Side-chain swaps in a minibinder against a DUF2255 domain-containing protein

The starting design is a helical minibinder of 90 residues that lays its sixth helix across the target, a DUF2255 domain-containing protein from Nitrososphaerota. All structures and outcomes described here are computed, and none has been confirmed by experiment.

Target sequence: MLESKHYAALDRSSEIELTVIGRKSGREISRPVWFVREGNILYLLPLQGSETNWYKNMQKNPNLKISGDGQEIITGNGKAITDQMKVKEVIEKFKSKYENSDVKKYYTKFDVCVELDLKQQ

Starting design: SGEYKKIIKSPEFKDIQEEAYKKHKDKLDEAAKKGLSKKKYIAEMIPIVGARDLKKITKEQLKKRGKYSKKEVKNDTVHFLQVLIDEVSD

Predicted starting complex, target first:
Amino acid sequence: MLESKHYAALDRSSEIELTVIGRKSGREISRPVWFVREGNILYLLPLQGSETNWYKNMQKNPNLKISGDGQEIITGNGKAITDQMKVKEVIEKFKSKYENSDVKKYYTKFDVCVELDLKQQ
Amino acid sequence: SGEYKKIIKSPEFKDIQEEAYKKHKDKLDEAAKKGLSKKKYIAEMIPIVGARDLKKITKEQLKKRGKYSKKEVKNDTVHFLQVLIDEVSD
């Protein structure tokens, strides 16, 4: 269970470390990612949309680990969001946090996002 | 597409792979003796060498290419590492 000080630390962070289990290898694979938190929900946006390998990995094994500065480990099941209205809303949250031009610079496909409930378990 | 595809197909990407190889040679050589393809070989080693080492190398390479703000270097590094790790792992 996350406490409010952990939420504040997330809000001060530009990136977090996302760990997903590889669908072929079964190994934990980590990378830095951008994120947006809203309430108890963490949103993730795959750089190449549904073509992104970590997104495909999450669809097979939804257990995600989130860490910052190598400390707090948040685990939970990622939920794929394919509803285009919801995806569009999430993209706008990313543009608000990371600026419109930067989101457009780094992201090539906007067909899906991932939702992680921070209060689960 | 975009800037990430340019980076992963560039000589700078090859330099980053070579720097990671140089730093972690013993573990990478052991994996190579198993006959792994270069792509699978790198994918097996990324979790061992850590994204932190690749992030440092990427930051240094991008800084050498011209004057960038600290925020711009950080953002480019984050997204380059995401693309690199995704391209070379399952």

Along that helix, binder Asn75, Asp76 and His79 gather around target Tyr106, while binder Val78, Leu81, Gln82 and Ile85 cover the target strand from Arg31 to Val33. Binder Asp86 hydrogen-bonds to the backbone of target Asn53 and Trp54, and the terminal Asp90 meets the target's Gly22 to Ser25 turn. Salt bridges line the edges. Every swap is made in the binder and compared with the parent sequence, the best design up to that point.

Trial 1, E3Y, is predicted to be neutral. Binder Glu3, in the first helix, only grazes target Lys105, and the tyrosine finds no lasting partner, so there appears to be little at stake here. The parent sequence stays.

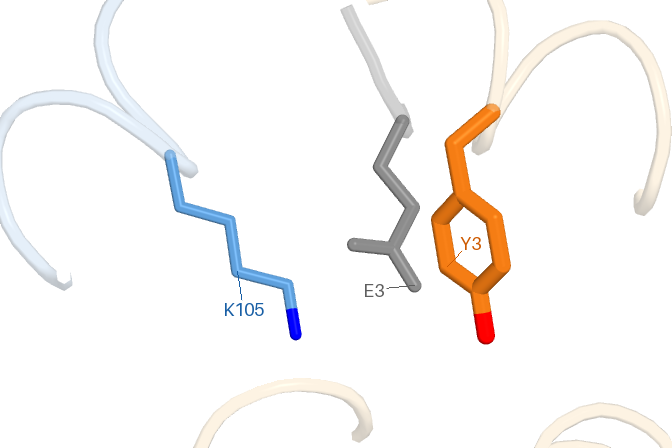
E3Y near target Lys105, with the old side chain in gray, the new one in orange and target residues in blue. Here and below, any dashes link polar atoms that lie close in one sampled model; only those that persist from model to model count as bonds in the text.

Trial 2, P47I+A51V, scores above the parent sequence and replaces it. Binder Pro47, in the fourth helix, brushes target Arg27, but neither Ile47 nor position 51, in the fifth helix, holds a steady contact. Elsewhere, binder Phe13 settles against target Tyr106. The benefit may be indirect, since removing a helical proline and enlarging an alanine could adjust the binder's own packing.

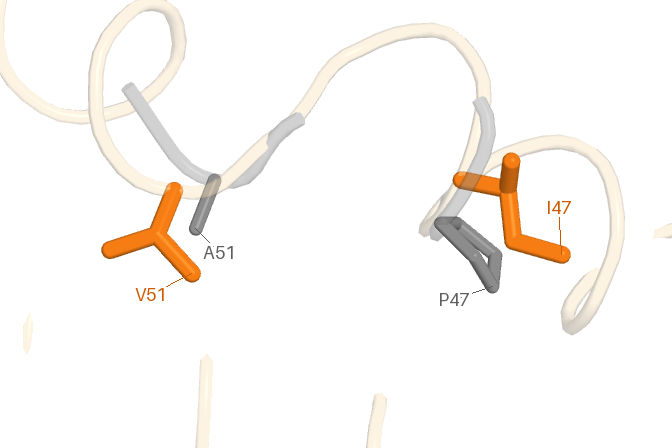
P47I+A51V, with the old binder laid onto the new pose and no target residue near enough to draw.

Trial 3, G50L+H79I, is expected to hurt and is dropped. Binder loop position 50 stays clear of the target with either residue. Binder His79 rests on target Trp34, Leu47 and Tyr106, whereas isoleucine reaches only the latter two. A flat, polar ring may suit this aromatic patch better, although losing the flexible glycine could also be responsible.

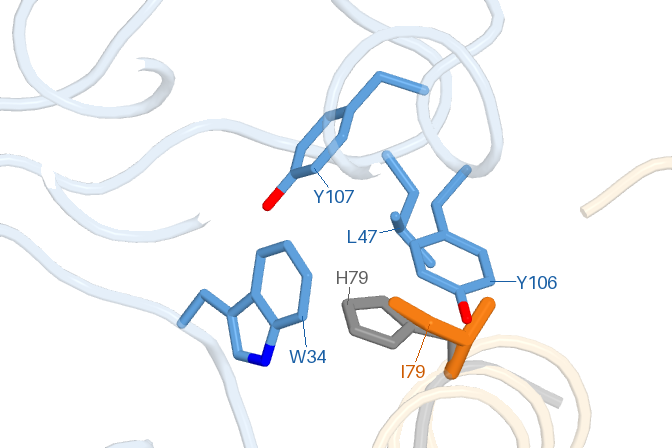
H79I beside target Trp34, Leu47, Tyr106 and Tyr107.

With N75L+H79L in trial 4, the modelled interface deteriorates sharply, and the pair is discarded. Binder Leu75 keeps the asparagine's contact with target Tyr106 but loses Trp34, while binder Leu79 touches the same residues as the histidine. Both swaps remove polar groups, which suggests that hydrophobic contact alone does not satisfy this patch.

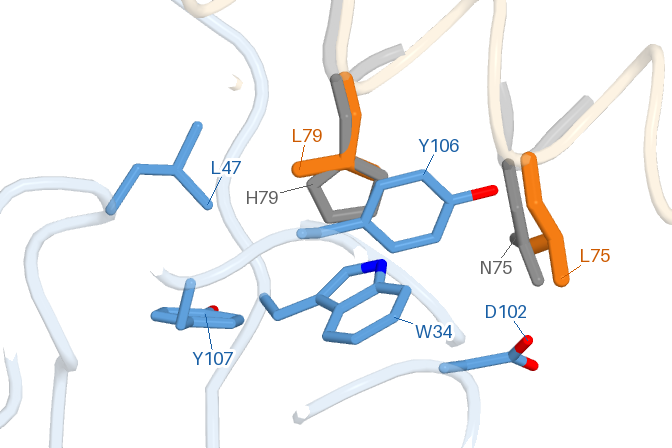
N75L+H79L among target Trp34, Leu47, Asp102 and Tyr106.

Trial 5, L81V, is predicted to be strongly beneficial and gives the new parent sequence. Both side chains lie against target Pro32, so the local contact does not explain the gain. Binder Lys55 and Lys71 form salt bridges with target Glu15 and Glu99, respectively, and binder Ser89 meets target Ile29, though some packing elsewhere is lost. The shorter side chain may let the helix sit differently.

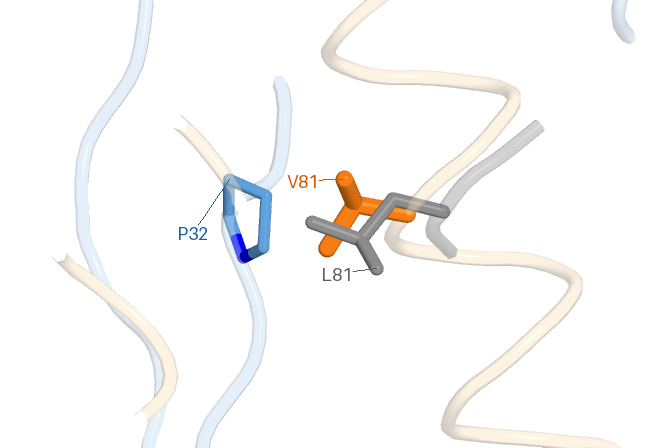
L81V against target Pro32.

Trial 6, N75G+I85T+D86N+D90K, scores level with the parent sequence, which is retained. Binder Gly75 and Thr85 keep only faint contact with the target. Binder Asn86 still bonds to target Asn53 but gives up Thr52 and Trp54. Binder Lys90 brings a positive charge near target Lys24, yet its main chain bonds to the target backbone from Arg23 to Ser25. These surviving hydrogen bonds may be why so much change is tolerated.

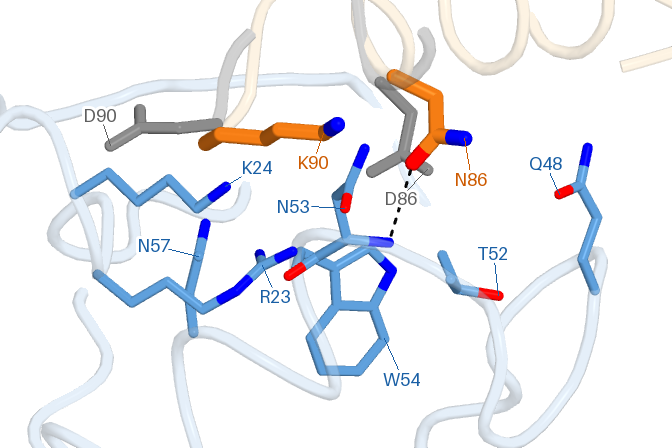
D86N and D90K near target Arg23, Lys24, Asn53 and Trp54.

Trial 7, D86I, is expected to reduce affinity severely and is rejected. Binder Asp86 sits against target Thr52 and Asn53 and bonds to the backbone of Asn53 and Trp54, a typical role for a short carboxylate near the start of a helix. With isoleucine, no reliable binding pose emerges. It cannot make those side-chain bonds, and its branching next to the main chain may fit poorly here.

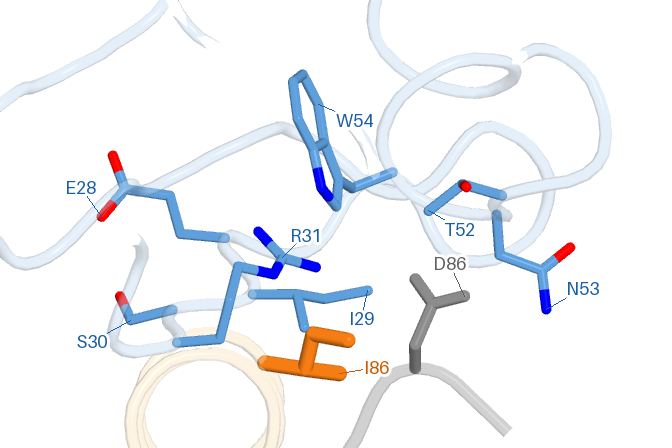
D86I laid onto the earlier design's pose, near target Arg31, Thr52, Asn53 and Trp54.

In trial 8, I85R+E87L leaves the modelled interface about as good as before and is not adopted. Binder Arg85 lies along target Arg31, as the isoleucine does, and adds a hydrogen bond to the backbone of target Ser30. Binder Leu87 loses the glutamate's marginal contact with target Asn53. The arginine's aliphatic stem can plausibly stand in for a hydrophobic side chain.

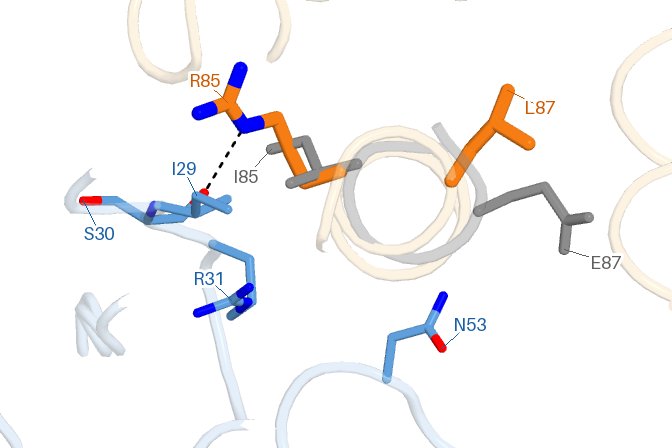
I85R+E87L near target Ser30, Arg31 and Asn53.

Trial 9, K38D+I47A+D76M+V81L, is expected to enhance affinity, and all four swaps enter the parent sequence. Binder positions 38 and 47, in the fourth helix, have little or no target contact. Binder Met76 only skims target Tyr106, giving up the aspartate's hydrogen bonds there and its salt bridge with target Lys105. The restored Leu81 still rests on target Pro32, while binder Val78 gains target Trp34 and binder Gln82 regains Pro32. No single swap can be credited, but the polar contacts of Asp76 and the valine at 81 both appear dispensable in this setting.

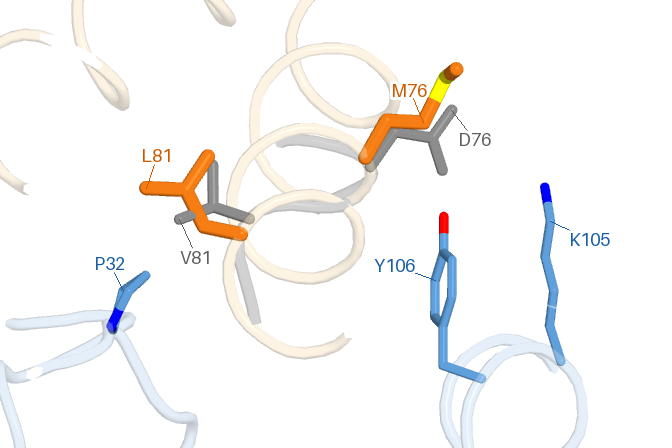
D76M and V81L with target Pro32, Lys105 and Tyr106.

Trial 10, N75W+V83S+D86E+D90S, scores far below the parent sequence and is set aside. Binder Trp75 stays on target Tyr106 but lacks the asparagine's hydrogen bond to target Asp102, and binder Ser83 loses a light touch on target Leu47. The longer Glu86 pairs with target Arg31 instead of bonding to the backbone of Asn53 and Trp54. Binder Ser90 retains only main-chain bonds to the turn. Weakening both C-terminal anchors together is a plausible cause.

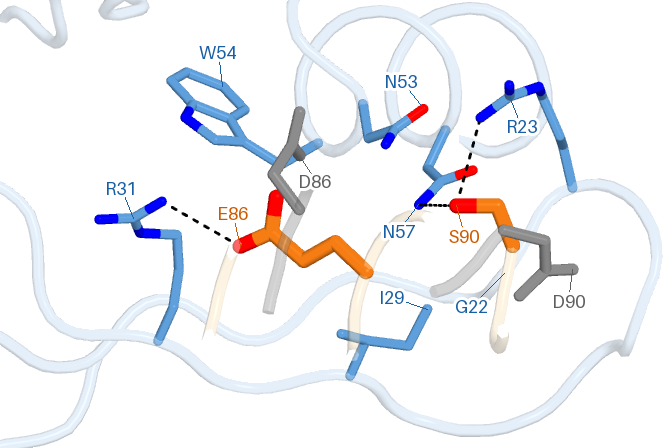
D86E and D90S near target Arg23, Arg31, Asn53 and Trp54.

For K55H, trial 11, the predicted effect is neutral, and the lysine stays. From the fifth helix, binder Lys55 forms a salt bridge with target Glu15. Histidine substitutes a hydrogen bond and also leans on target Pro32, apparently an even exchange.

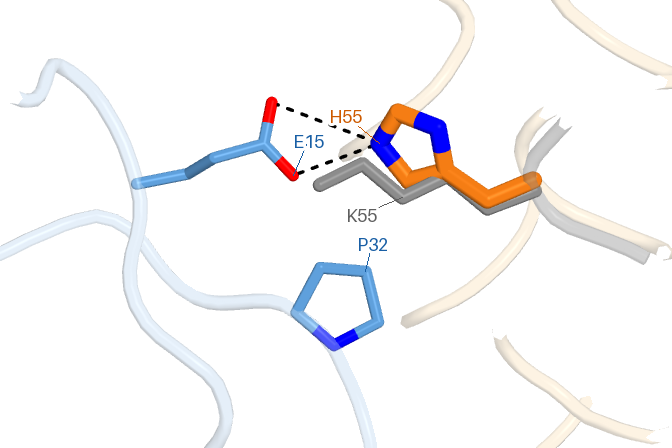
K55H beside target Glu15 and Pro32.

Trial 12, L81R+Q82W, is predicted to be deleterious and is not kept. Binder Arg81 remains on target Pro32 and adds a salt bridge with target Glu15. Binder Trp82 contacts target Arg31, Val33 and Leu47 but loses the glutamine's packing and backbone hydrogen bond at Pro32. Binder Val78 and Asp86 also shed contacts, so the large ring may be displacing the helix.

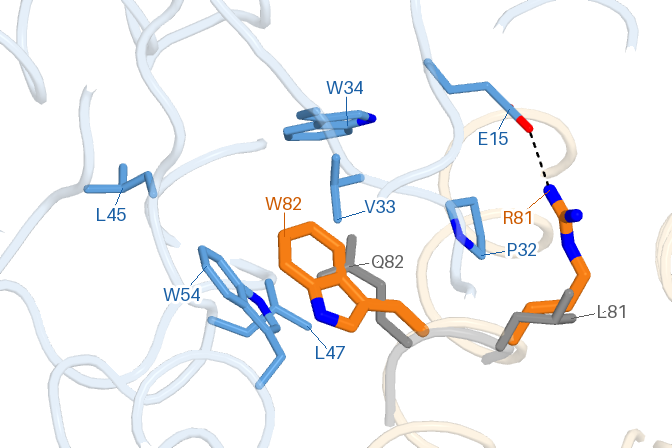
L81R+Q82W among target Glu15, Pro32, Val33 and Leu47.

Trial 13, M76K+Q82E, is expected neither to help nor to hurt, so the parent sequence stands. Binder Lys76 is as loosely associated with target Tyr106 as the methionine. Binder Glu82 keeps target Val33 and Leu47 but loses Pro32, hydrogen bond included. Because glutamate is nearly the shape of glutamine, size may matter more here than that bond.

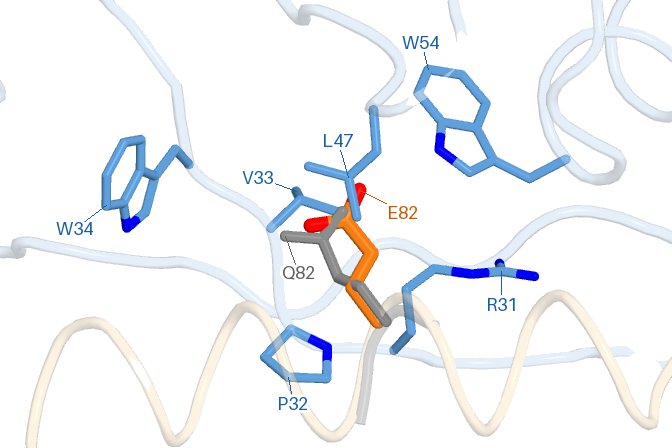
Q82E beside target Pro32, Val33 and Leu47.

Trial 14, N75H+D86L, scores about the same as the parent sequence and is left behind. Binder His75 preserves the hydrogen bond to target Asp102 and packs against target Trp34 and Tyr98. Binder Leu86 loses the aspartate's side-chain bonds but lies against target Gln48, Thr52 and Asn53, with its main chain still bonded to Asn53. Packing may therefore compensate at 86, unless His75 masks a cost. Leucine, like aspartate, branches one carbon farther out than isoleucine, which could explain the contrast with trial 7.

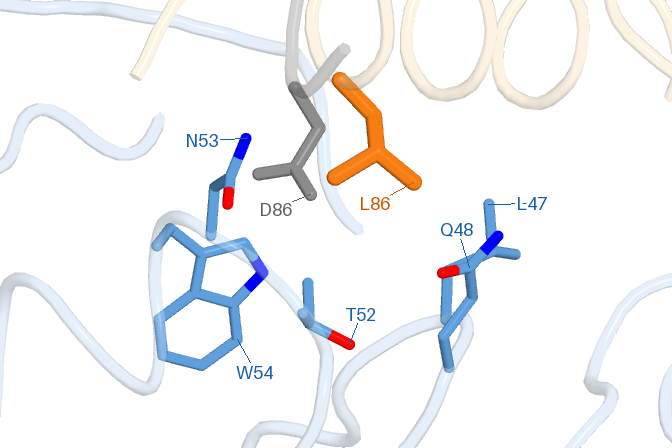
D86L near target Gln48, Thr52, Asn53 and Trp54.

The modelled interface holds steady with K55R+K71Y+I85Q+D86H in trial 15, and the parent sequence is unchanged. Binder Arg55 maintains the salt bridge with target Glu15. Binder Tyr71 trades salt bridges with target Glu99 and Asp102 for hydrogen bonds to Asp102 and the Tyr98 backbone. Binder Gln85 stays on target Arg31 and bonds to the Ser30 backbone, while binder His86 bonds to target Asn53 and reaches Gln48. Each replacement seems to cover much the same ground as its predecessor.

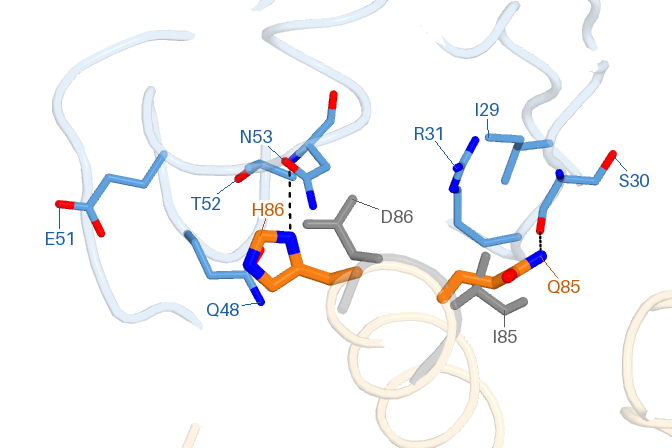
I85Q and D86H near target Ser30, Arg31, Gln48 and Asn53.

Trial 16, K74L+V78E+D86S+D90F, is predicted to be strongly deleterious and is discarded. Binder Leu74 loses a slight contact with target Ser14 and Glu15. Binder Glu78 puts a charge against target Pro32 and Trp34, where valine offers a nonpolar surface. Binder Ser86 keeps only its main-chain bond to target Asn53, and binder Phe90 lies on target Lys24 and Asn53 with most of the bonding to the turn gone. Any of the last three could account for the drop.

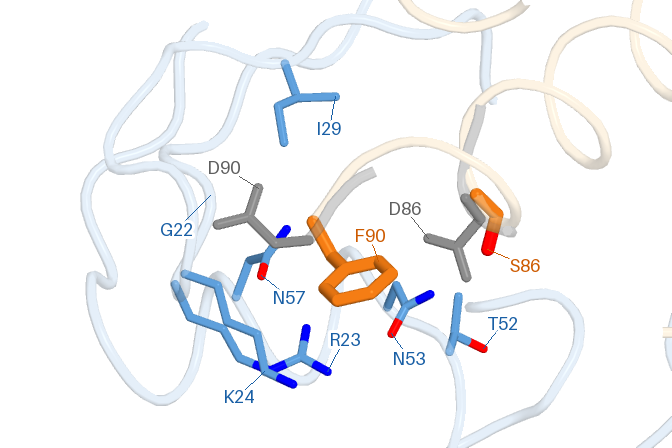
D86S and D90F near target Arg23, Lys24, Thr52 and Asn53.

Trial 17, K74E, is expected to leave affinity essentially unchanged and is not carried forward. Binder Lys74 sits at the fringe of target Ser14 and Glu15, and glutamate places a like charge near Glu15. Solvent probably screens the repulsion at this edge.

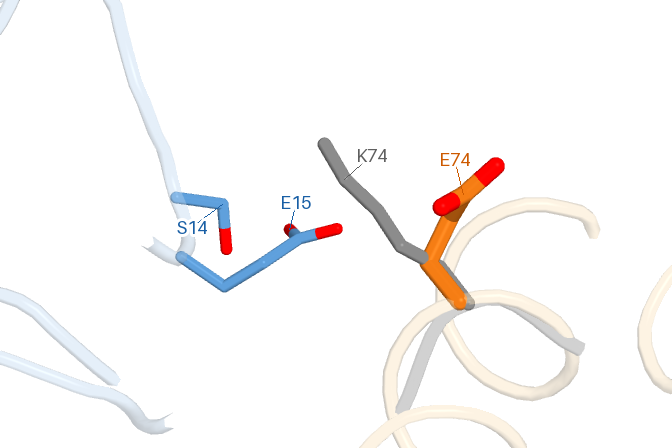
K74E near target Ser14 and Glu15.

Trial 18, V51L+R52S+L81V+D86F, is expected to hurt considerably and is rejected. Binder Leu51 makes fuller contact with target Glu17, Ser30 and Arg31, but binder Ser52 forfeits the arginine's salt bridge with Glu17. Binder Val81 stays on target Pro32, and its earlier predicted benefit does not rescue this combination. Binder Phe86 touches the same residues as the tolerated leucine, so the contacts do not separate the two. Its bulk or the missing salt bridge may be responsible.

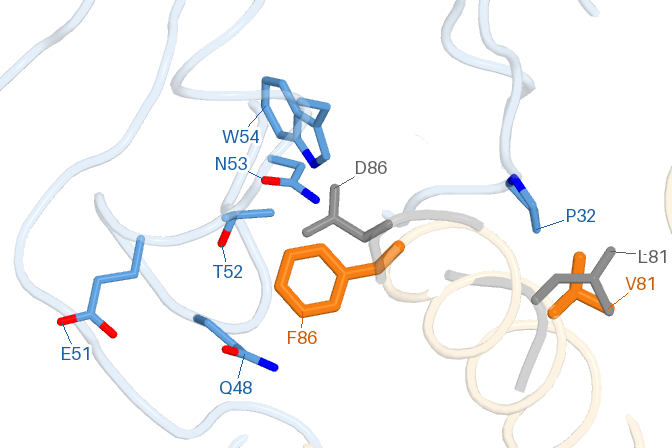
L81V and D86F with target Pro32, Gln48, Thr52 and Asn53.

Trial 19, V51E+V78R+H79I+V83L, scores below the parent sequence, which remains in place. Binder Glu51 brings a negative charge close to target Glu17, and binder Arg78 leaves target Glu15 to lie across Pro32, Val33 and Trp34. Binder Ile79 and Leu83 both pick up target Leu47, but binder Asn75 loses its bond to target Asp102. The added packing seemingly fails to offset the new charges or the loss of the histidine.

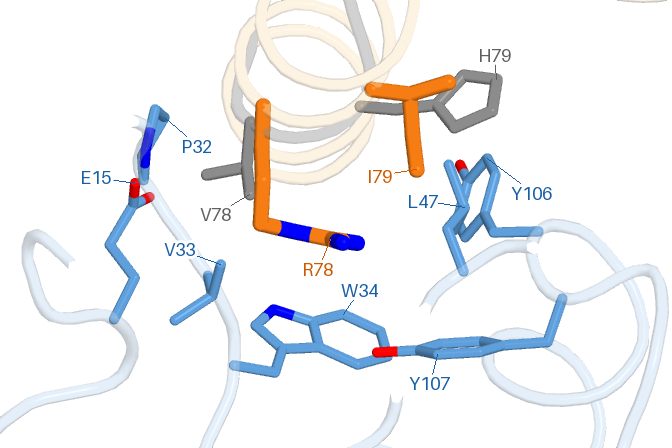
V78R and H79I near target Glu15, Pro32, Trp34, Leu47 and Tyr106.

The best design overall comes from trial 9. It differs from the starting design by K38D+P47A+A51V+D76M and scores far above it, with a confidently predicted interface.

Final design: SGEYKKIIKSPEFKDIQEEAYKKHKDKLDEAAKKGLSDKKYIAEMIAIVGVRDLKKITKEQLKKRGKYSKKEVKNMTVHFLQVLIDEVSD

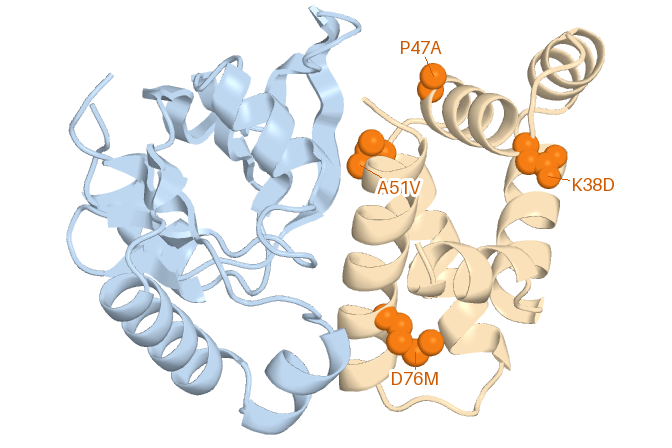
The final complex, with the target in pale blue, the binder in pale orange and side chains that differ from the start as orange spheres.

Against this target, the predictions favor a helix laid from Tyr106 across the Pro32 strand and anchored at its C-terminal end. Aspartate suits binder position 86, facing target Asn53 and Trp54. Asparagine, leucine and histidine are tolerated there within combinations, isoleucine alone is strongly disfavored, and glutamate, serine and phenylalanine occur only in much poorer variants. Binder position 90 should preserve main-chain bonds to the target's Arg23 to Ser25 turn, as aspartate and lysine do, though serine shows that these bonds are no guarantee.

Along the helix, the predictions favor valine at binder position 78, valine or leucine at 81 depending on the background, and a glutamine-sized residue at 82. Around target Asp102 and Tyr106, asparagine or histidine suits binder position 75, and histidine suits 79. Binder Arg52, Lys55 and Lys71 complement the acidic rim, with hydrogen-bonding alternatives accepted at 55 and 71, while positions 74 and 85 are permissive. Aliphatic replacements for His79, leucine or tryptophan at 75, charges at 78 and tryptophan at 82 are best avoided, although each was seen only alongside other swaps. All four retained changes have little direct contact with the target, suggesting that how the binder presents its helix matters alongside the contacts themselves.